# Fitting a nanobody to a helix-turn-helix domain

A surface that mixes hydrophobic and charged side chains sets a binder two chemical tasks. Nonpolar groups need a close fit that excludes water, while charged groups need either water or a suitable partner. The site here is such a surface, on a DNA binding HTH (helix-turn-helix) domain-containing protein from a Planctomycetota bacterium.

Target sequence: MAAIIKNADIPVTKEEFNRAYTRVKIAYRKHKGNKIQMAKDLGISYHSVLQALRVYEKLGKKISLNKIPKSKS

Starting nanobody (VHH): QVQLQESGGGLVEAGGSLRLSCLGSGLIFSIEEMGWFRQAPGKEREFVASIRLSSGSTNYADSVKGRFTISRDNAKNTVYLQMSSLKPEDTAVYYCAGTLASGRMVWGQGTQVTVSS

Here is the predicted structure of the unmutated complex.
Amino acid sequence: MAAIIKNADIPVTKEEFNRAYTRVKIAYRKHKGNKIQMAKDLGISYHSVLQALRVYEKLGKKISLNKIPKSKS
Amino acid sequence: QVQLQESGGGLVEAGGSLRLSCLGSGLIFSIEEMGWFRQAPGKEREFVASIRLSSGSTNYADSVKGRFTISRDNAKNTVYLQMSSLKPEDTAVYYCAGTLASGRMVWGQGTQVTVSS
């Protein structure tokens, strides 16, 4: 059998998705919602920043400029 | 989902140059580092070069230092491998790879590079 395994969609695990959320949230707050600066900081396109924010908002995890930190640990 | 798609492979004479491209799509904001690995027939896949997307920090295998340059175009979610001074031993399938936060790797399908003498 000469099966050539084509590139398949690679699912991102829940842990990986949540860690990416933390990175995006930190960048959003660091740059006070400036998406161009977020894109530069994260090393991705502006469009990908918009995608990230919308994906998380759709999942009920909208990122905002929250000044009160969550519990410390 | 994350997808990586390579392009730019082909046949080139020794001493020549090629530029490989890797386009990221899907949940690419989950990728923290991108790079290239290669696999010659009968050998294990080996590291070639990488770039950390946030900082632009690069890393190269000793065998390609001075000949290969990795770079990025963030606006296109694309990483490039500029290969120069190619040698027959550079012949391999070149795979784009992306590193997720967990350390897990996402792979492209590979693009063949063949260097003839």

Every structure and outcome below is a computed prediction, untested by experiment. A script picks the substitutions, and each candidate is built on and compared with the best design so far, the template. Numbering runs sequentially along each chain, with no antibody scheme, and CDR1 to CDR3 are the nanobody's binding loops.

## S30F + S102H

S30 sits in CDR1 and S102 in CDR3. The starting design has no reliable pose, so neither has assignable contacts. Predicted binding after S30F + S102H improves greatly, and this becomes the template.

F30 lies against target V12, E16, F17 and A20, while H102 only grazes target E15. Burying an aromatic ring in that largely nonpolar patch is a plausible explanation, though the two substitutions are not separated.

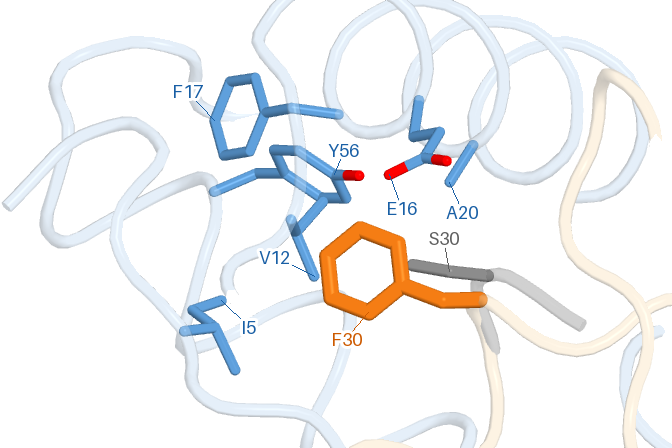
S30F near target V12, E16, F17 and A20, with the old side chain gray, the new one orange and target residues blue. These views use one predicted model apiece and draw its polar contacts as dashes; the text goes by what most predictions agree on, which may be fewer bonds.

## F30M + A101G

F30 covers the target's V12 and F17 patch, and A101 in CDR3 rests on target R19. Relative to the template, modelled binding deteriorates sharply.

M30 reaches the same four residues as F30, but G101 has no lasting contact. New links from binder G26 and F29 to target Q51 do not compensate. Methionine and glycine both add flexibility, which may make the bound shape costlier to hold.

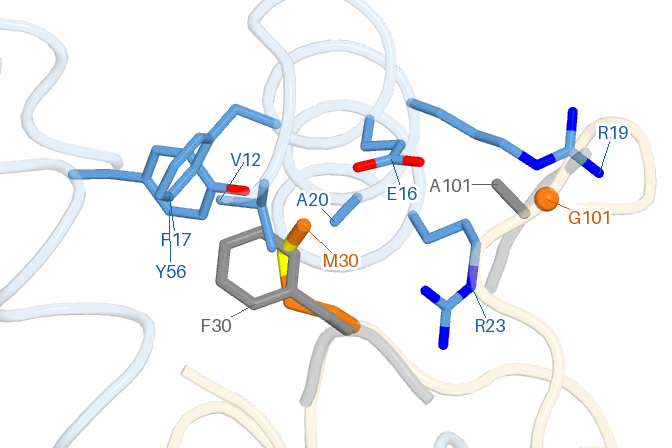
F30M + A101G with target V12, F17, R19 and A20.

## E32W + L100H

E32 in CDR1 forms a salt bridge with target R19 and leans on R23, while L100 in CDR3 touches target E16. The variant shows much poorer predicted binding.

No reliable pose remains to inspect. Trading a charge pair for a bulky indole could be responsible, as could the more polar histidine.

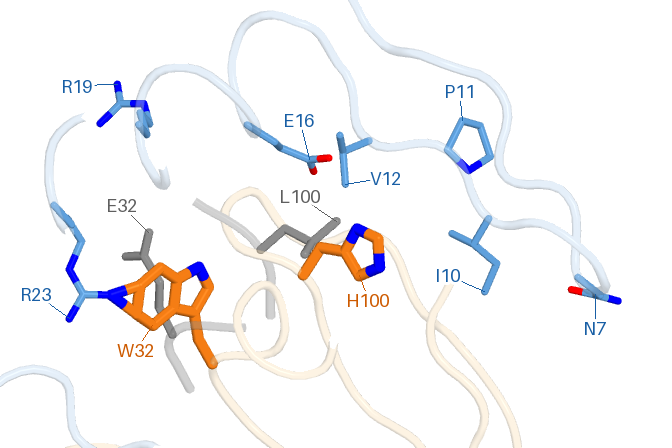
E32W + L100H with target V12, E16, R19 and R23.

## L27I + A101W

L27 in CDR1 touches target Q51, and A101 touches target R19. Between variant and template, the computed advantage goes heavily to the template.

The candidate cannot be placed with confidence. Tryptophan may be too large for alanine's space, and isoleucine's branch near the backbone could also disturb CDR1.

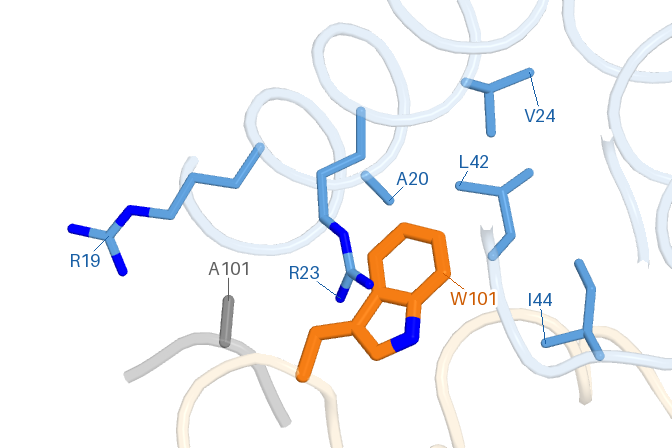
A101W with target R19, A20, R23 and L42.

## F30L + H102S

F30 sits on target V12, E16, F17 and A20, and H102 brushes target E15. Binding after F30L + H102S is predicted to fall.

S102 gains a hydrogen bond to target E16, but L30 retains only V12 and F17, and binder E32 loses its salt bridge to target R19. Leucine's smaller footprint probably contributes to the loss.

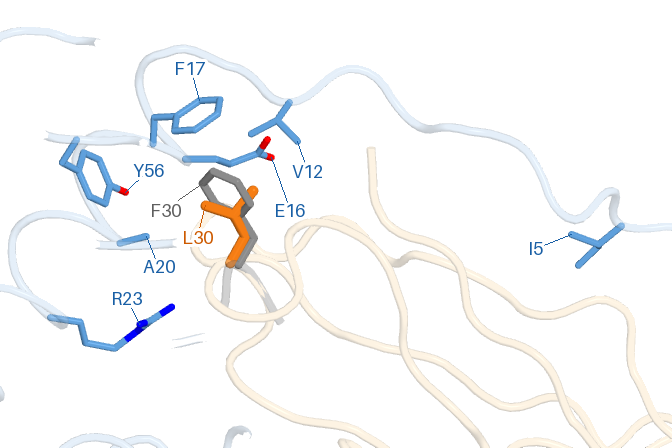
F30L with target V12, E16, F17 and A20.

## L27Y + H102S

L27 contacts only Q51 on the target, and H102 has just its glancing contact with target E15. Relative to the template, predicted binding improves. The new template carries Y27 and F30, with serine restored at 102.

Y27 spans target I10, Q51 and V55, and S102 hydrogen bonds to target E16, although binder E32 again loses its bridge to target R19. The previous candidate shares H102S, so the difference likely lies in having aromatic rings at 27 and 30, where they cover more surface than leucines.

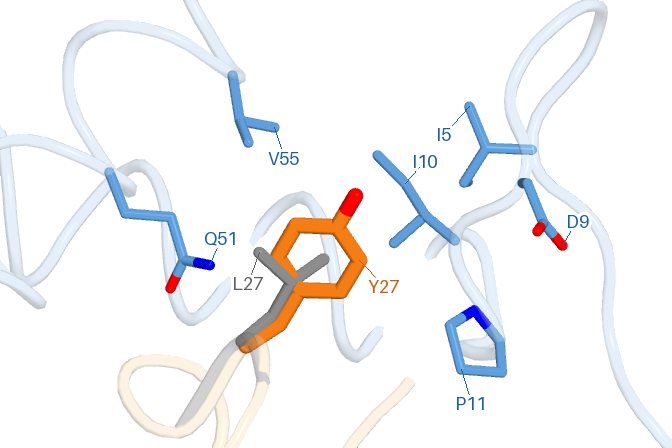
L27Y with target I10, Q51 and V55.

## F30E + L53I

F30 now nestles among target I10, V12, F17 and A20, while L53 in CDR2 rests on target G43. The variant shows far poorer modelled binding.

It has no dependable pose. A carboxylate is costly to strip of water, so glutamate probably suits this nonpolar patch badly, though L53I may contribute.

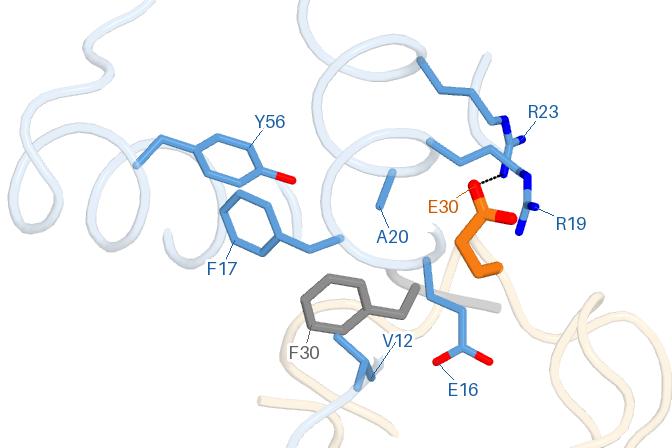
F30E with target V12, E16, F17 and A20.

## G26Y + L53K

G26 in CDR1 skims target Q51, and L53 lies on target G43. In predicted binding, the template has the advantage over this variant.

Y26 meets target H47 and Q51, and its backbone hydrogen bonds to S48. K53 bonds to the backbone of target G43. However, binder Y27 leaves target I10 and V55, gaining a hydrogen bond to Q51. The added polar contacts may not repay that lost hydrophobic packing.

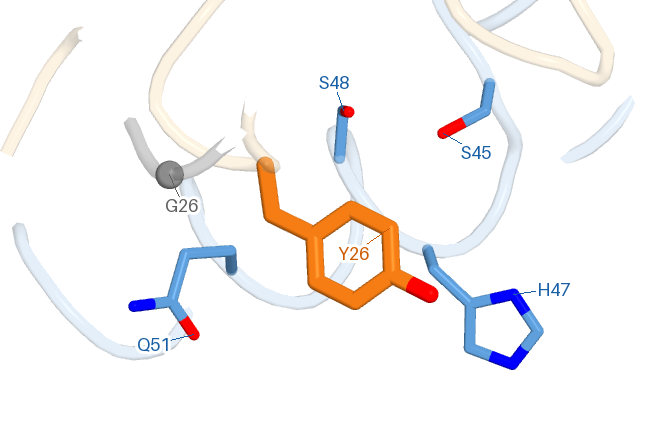
G26Y with target H47, S48 and Q51.

## F30E + S102K

F30 occupies its nonpolar patch, and S102 hydrogen bonds to target E16. Computed binding after F30E + S102K drops steeply.

The complex has no trustworthy pose. Lysine could in principle pair with target E16, but a second such result with F30E strengthens the suspicion that negative charge is unwelcome at position 30.

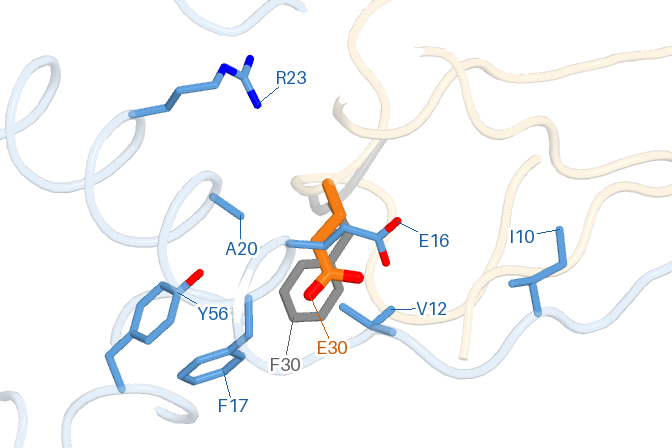
F30E with target I10, V12, F17 and A20.

## F30L + L100N

F30 touches target I10, V12, F17 and A20, and L100 lies along target E16. Against the template, predicted binding deteriorates greatly.

L30 again holds only target V12 and F17. N100 gains a hydrogen bond to target E16 as binder S102 loses its own, and Y27 slips off target I10. The design appears to exchange one polar bond for another while shedding nonpolar contact.

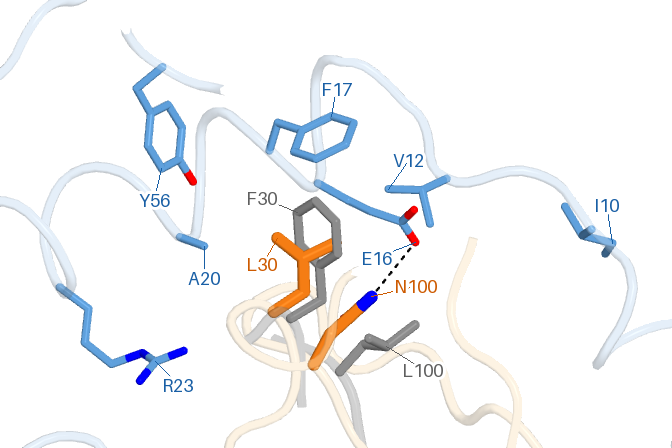
F30L + L100N with target I10, V12, E16 and F17.

## F30Y + A101I

F30 sits in the patch around target F17, and A101 rests on target R19. The variant shows much weaker predicted binding.

Y30 stays on the patch but trades target I10 for E16. I101 touches target R19 and A20, with a backbone hydrogen bond to R19. Meanwhile, binder Y27 loses target I10, and E32 loses a salt bridge to target R23. The extra bulk may push neighboring contacts out of place.

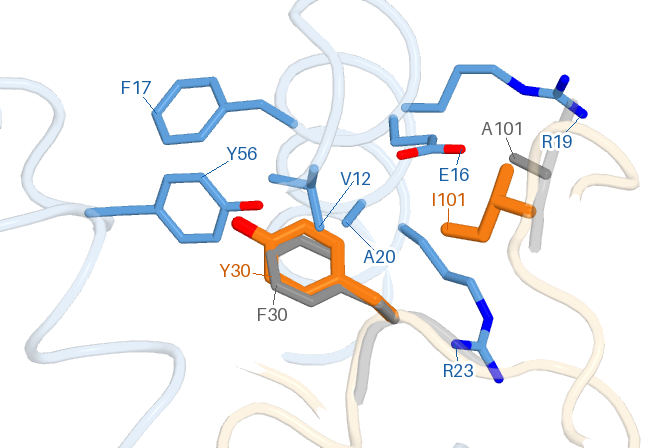
F30Y + A101I with target F17, R19, A20 and R23.

## F29L + L53P

F29 in CDR1 presses against target Q51, A52, V55 and Y56, and its backbone hydrogen bonds to target R23. L53 touches target G43. The modelled comparison strongly favors the template.

L29 keeps the backbone bond but moves to target A20, Y21, V24 and I44, while P53 still meets G43. Leaving the ring's original site may be costly, and proline could also strain CDR2.

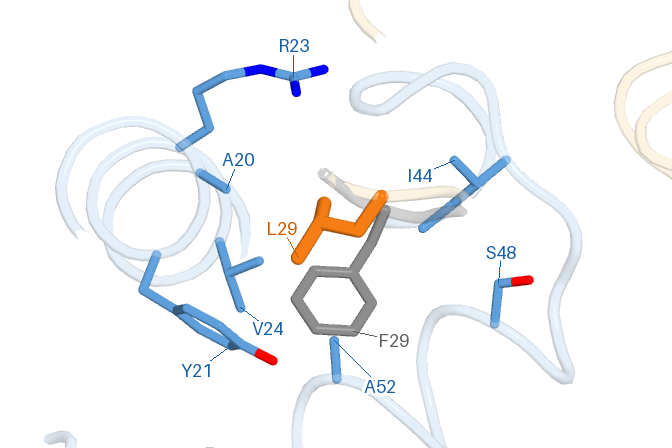
F29L with target A20, Y21, V24 and I44.

## Y27F + S54F

Y27 spans target I10, Q51 and V55, and S54 in CDR2 touches target L42. Binding after Y27F + S54F is expected to weaken.

F27 keeps the same partners, F54 adds target R23, and binder E32 gains a salt bridge to target R19. These contacts do not explain the decline.

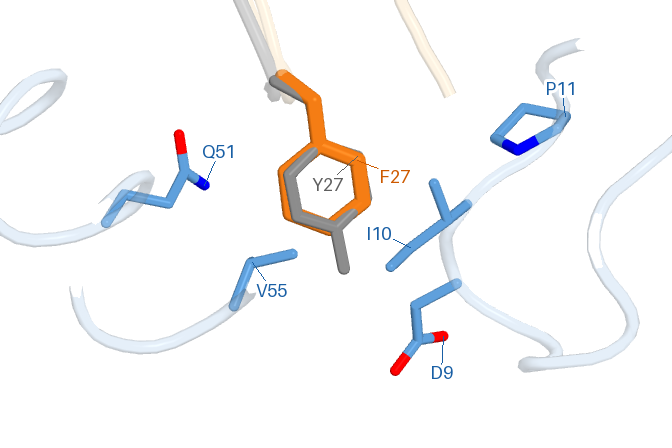
Y27F with target I10, Q51 and V55.

## F29S + L53Q

F29 holds its ring against target Q51, A52, V55 and Y56, and L53 covers target G43. Relative to the template, computed binding worsens sharply.

No convincing pose emerges. Both substitutions replace hydrophobic side chains with polar ones, and serine is probably too small to stand in for the ring.

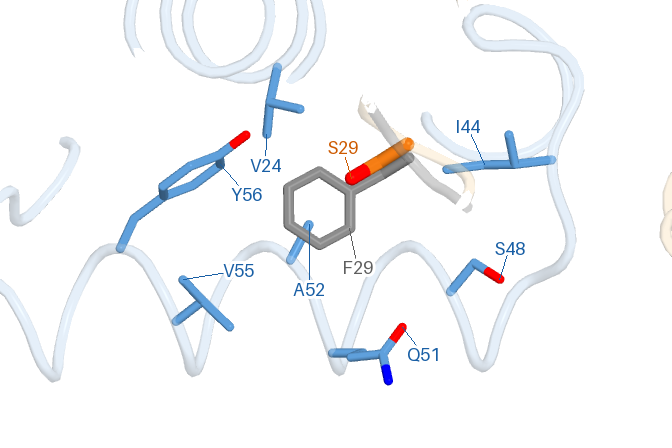
F29S with target Q51, A52, V55 and Y56.

## F29K + S102P

F29 lies on the target helix bearing A52 and V55, while S102 bonds to target E16. The variant shows far poorer predicted binding.

Its placement is uncertain. Lysine brings charge to a mostly nonpolar site, and proline removes a hydroxyl while constraining CDR3, so either could be harmful.

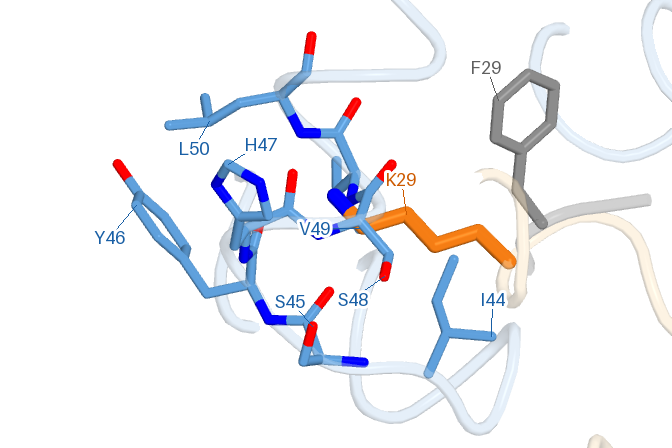
F29K, laid onto the earlier design's pose, with target residues I44 through L50.

## L53F + R104L

L53 touches target G43. R104 in CDR3 forms a salt bridge with target E16 and a hydrogen bond to the backbone of target P11. The predicted advantage goes to the template by a wide margin.

The candidate lacks a reliable pose. Leucine can make neither of arginine's polar interactions, a likely cost, although the larger ring at 53 may also matter.

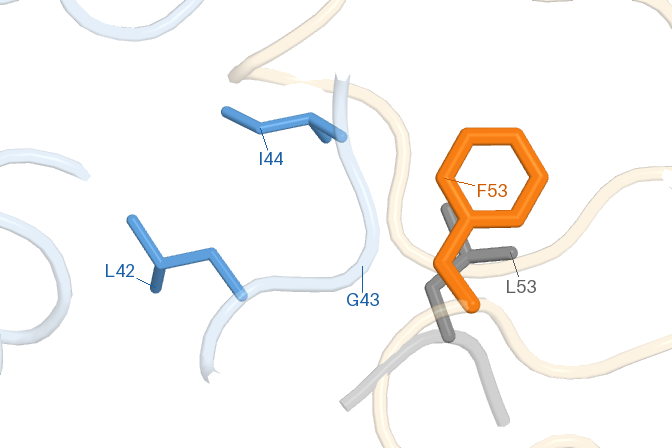
L53F with target L42, G43 and I44.

## F29T + L100Y

F29 contacts target Q51, A52, V55 and Y56, and L100 contacts target E16. Modelled binding after F29T + L100Y is greatly reduced.

T29 preserves the backbone bond to target R23 but packs only against A52. Y100 reaches target V12 as well as E16. The packing lost at 29 plausibly outweighs anything gained at 100.

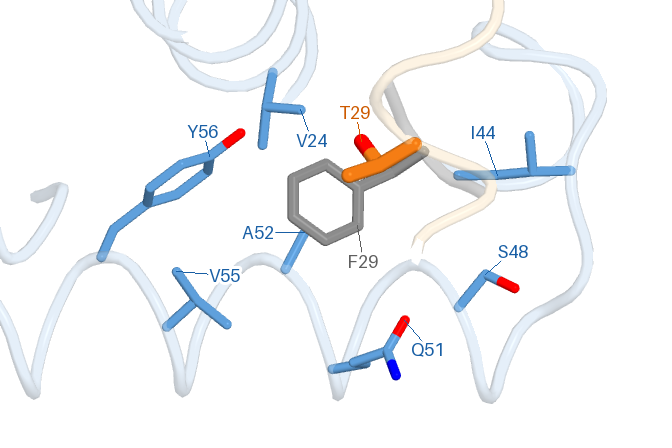
F29T with target Q51, A52, V55 and Y56.

## L100Y + M105R

L100 rests on target E16, while M105 in CDR3 makes no persistent contact. Relative to the template, predicted binding improves, and both substitutions carry forward.

Y100 again covers target V12 and E16, this time with binder F29 intact, and R105 has no steady partner. The wider reach of tyrosine is the visible explanation, but an indirect effect of arginine cannot be excluded. The result also points to F29T as the previous candidate's likely problem.

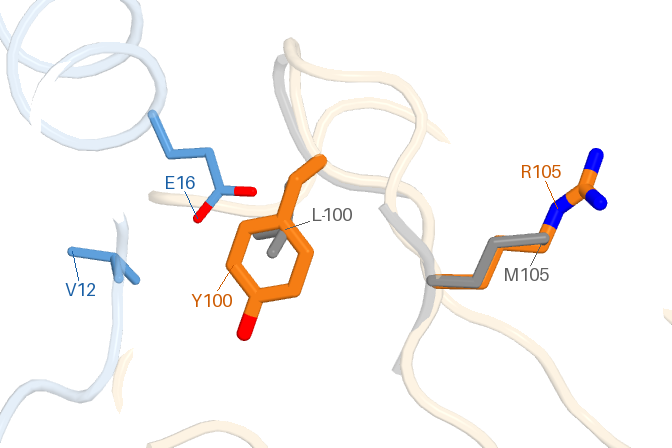
L100Y + M105R with target V12 and E16.

## E32S + L53W

E32 lies against target R23 and forms a salt bridge with it, and L53 touches target G43. The variant shows much poorer computed binding.

S32 hardly reaches target R23, and W53 finds no partner beyond G43. Losing the charge pair probably hurts, though tryptophan's bulk may share the blame.

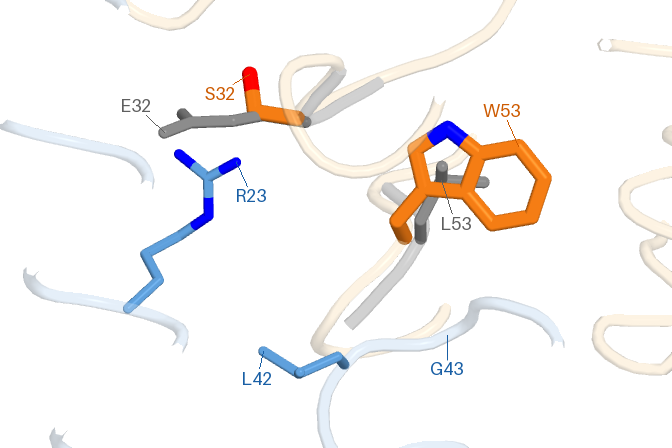
E32S + L53W with target R23, L42 and G43.

## The final design: L27Y + S30F + L100Y + M105R

The best design overall is the template produced by L100Y + M105R. It is predicted to bind far better than the start, and its interface is modelled with confidence.

Final sequence: QVQLQESGGGLVEAGGSLRLSCLGSGYIFFIEEMGWFRQAPGKEREFVASIRLSSGSTNYADSVKGRFTISRDNAKNTVYLQMSSLKPEDTAVYYCAGTYASGRRVWGQGTQVTVSS

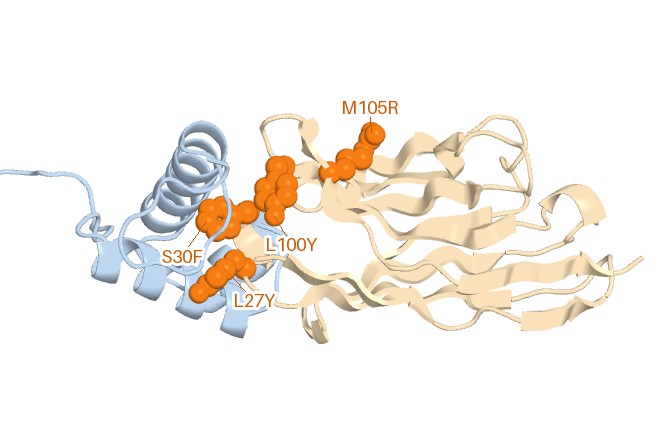
The final complex, with the target pale blue, the binder pale orange and side chains that differ from the start as orange spheres.

## What this target wants from a binder

The predictions favor three aromatic side chains in CDR1. Y27 covers target I10, Q51 and V55; F29 lies on target Q51, A52, V55 and Y56; and F30 fills the patch formed by target I10, V12, F17 and A20. In CDR3, Y100 extends that coverage over target V12 and E16.

Around these rings, the favored design supplies matching polar groups: acidic E32 for target R23, and the hydroxyl of S102 and basic R104 for target E16. Framework residues N74 and N77, never varied, hydrogen bond to target S45, with N77 also reaching S48.

The predictions discourage smaller, polar or charged replacements at 29 and 30, and even methionine or tyrosine at 30 appears only in losing candidates. They also favor keeping the acid at 32, leucine at 53 and small alanine at 101. Because substitutions always come in pairs, these preferences remain inferences. Added contacts alone are a poor guide, as several candidates gain some while disturbing the aromatic packing and are predicted to bind less well.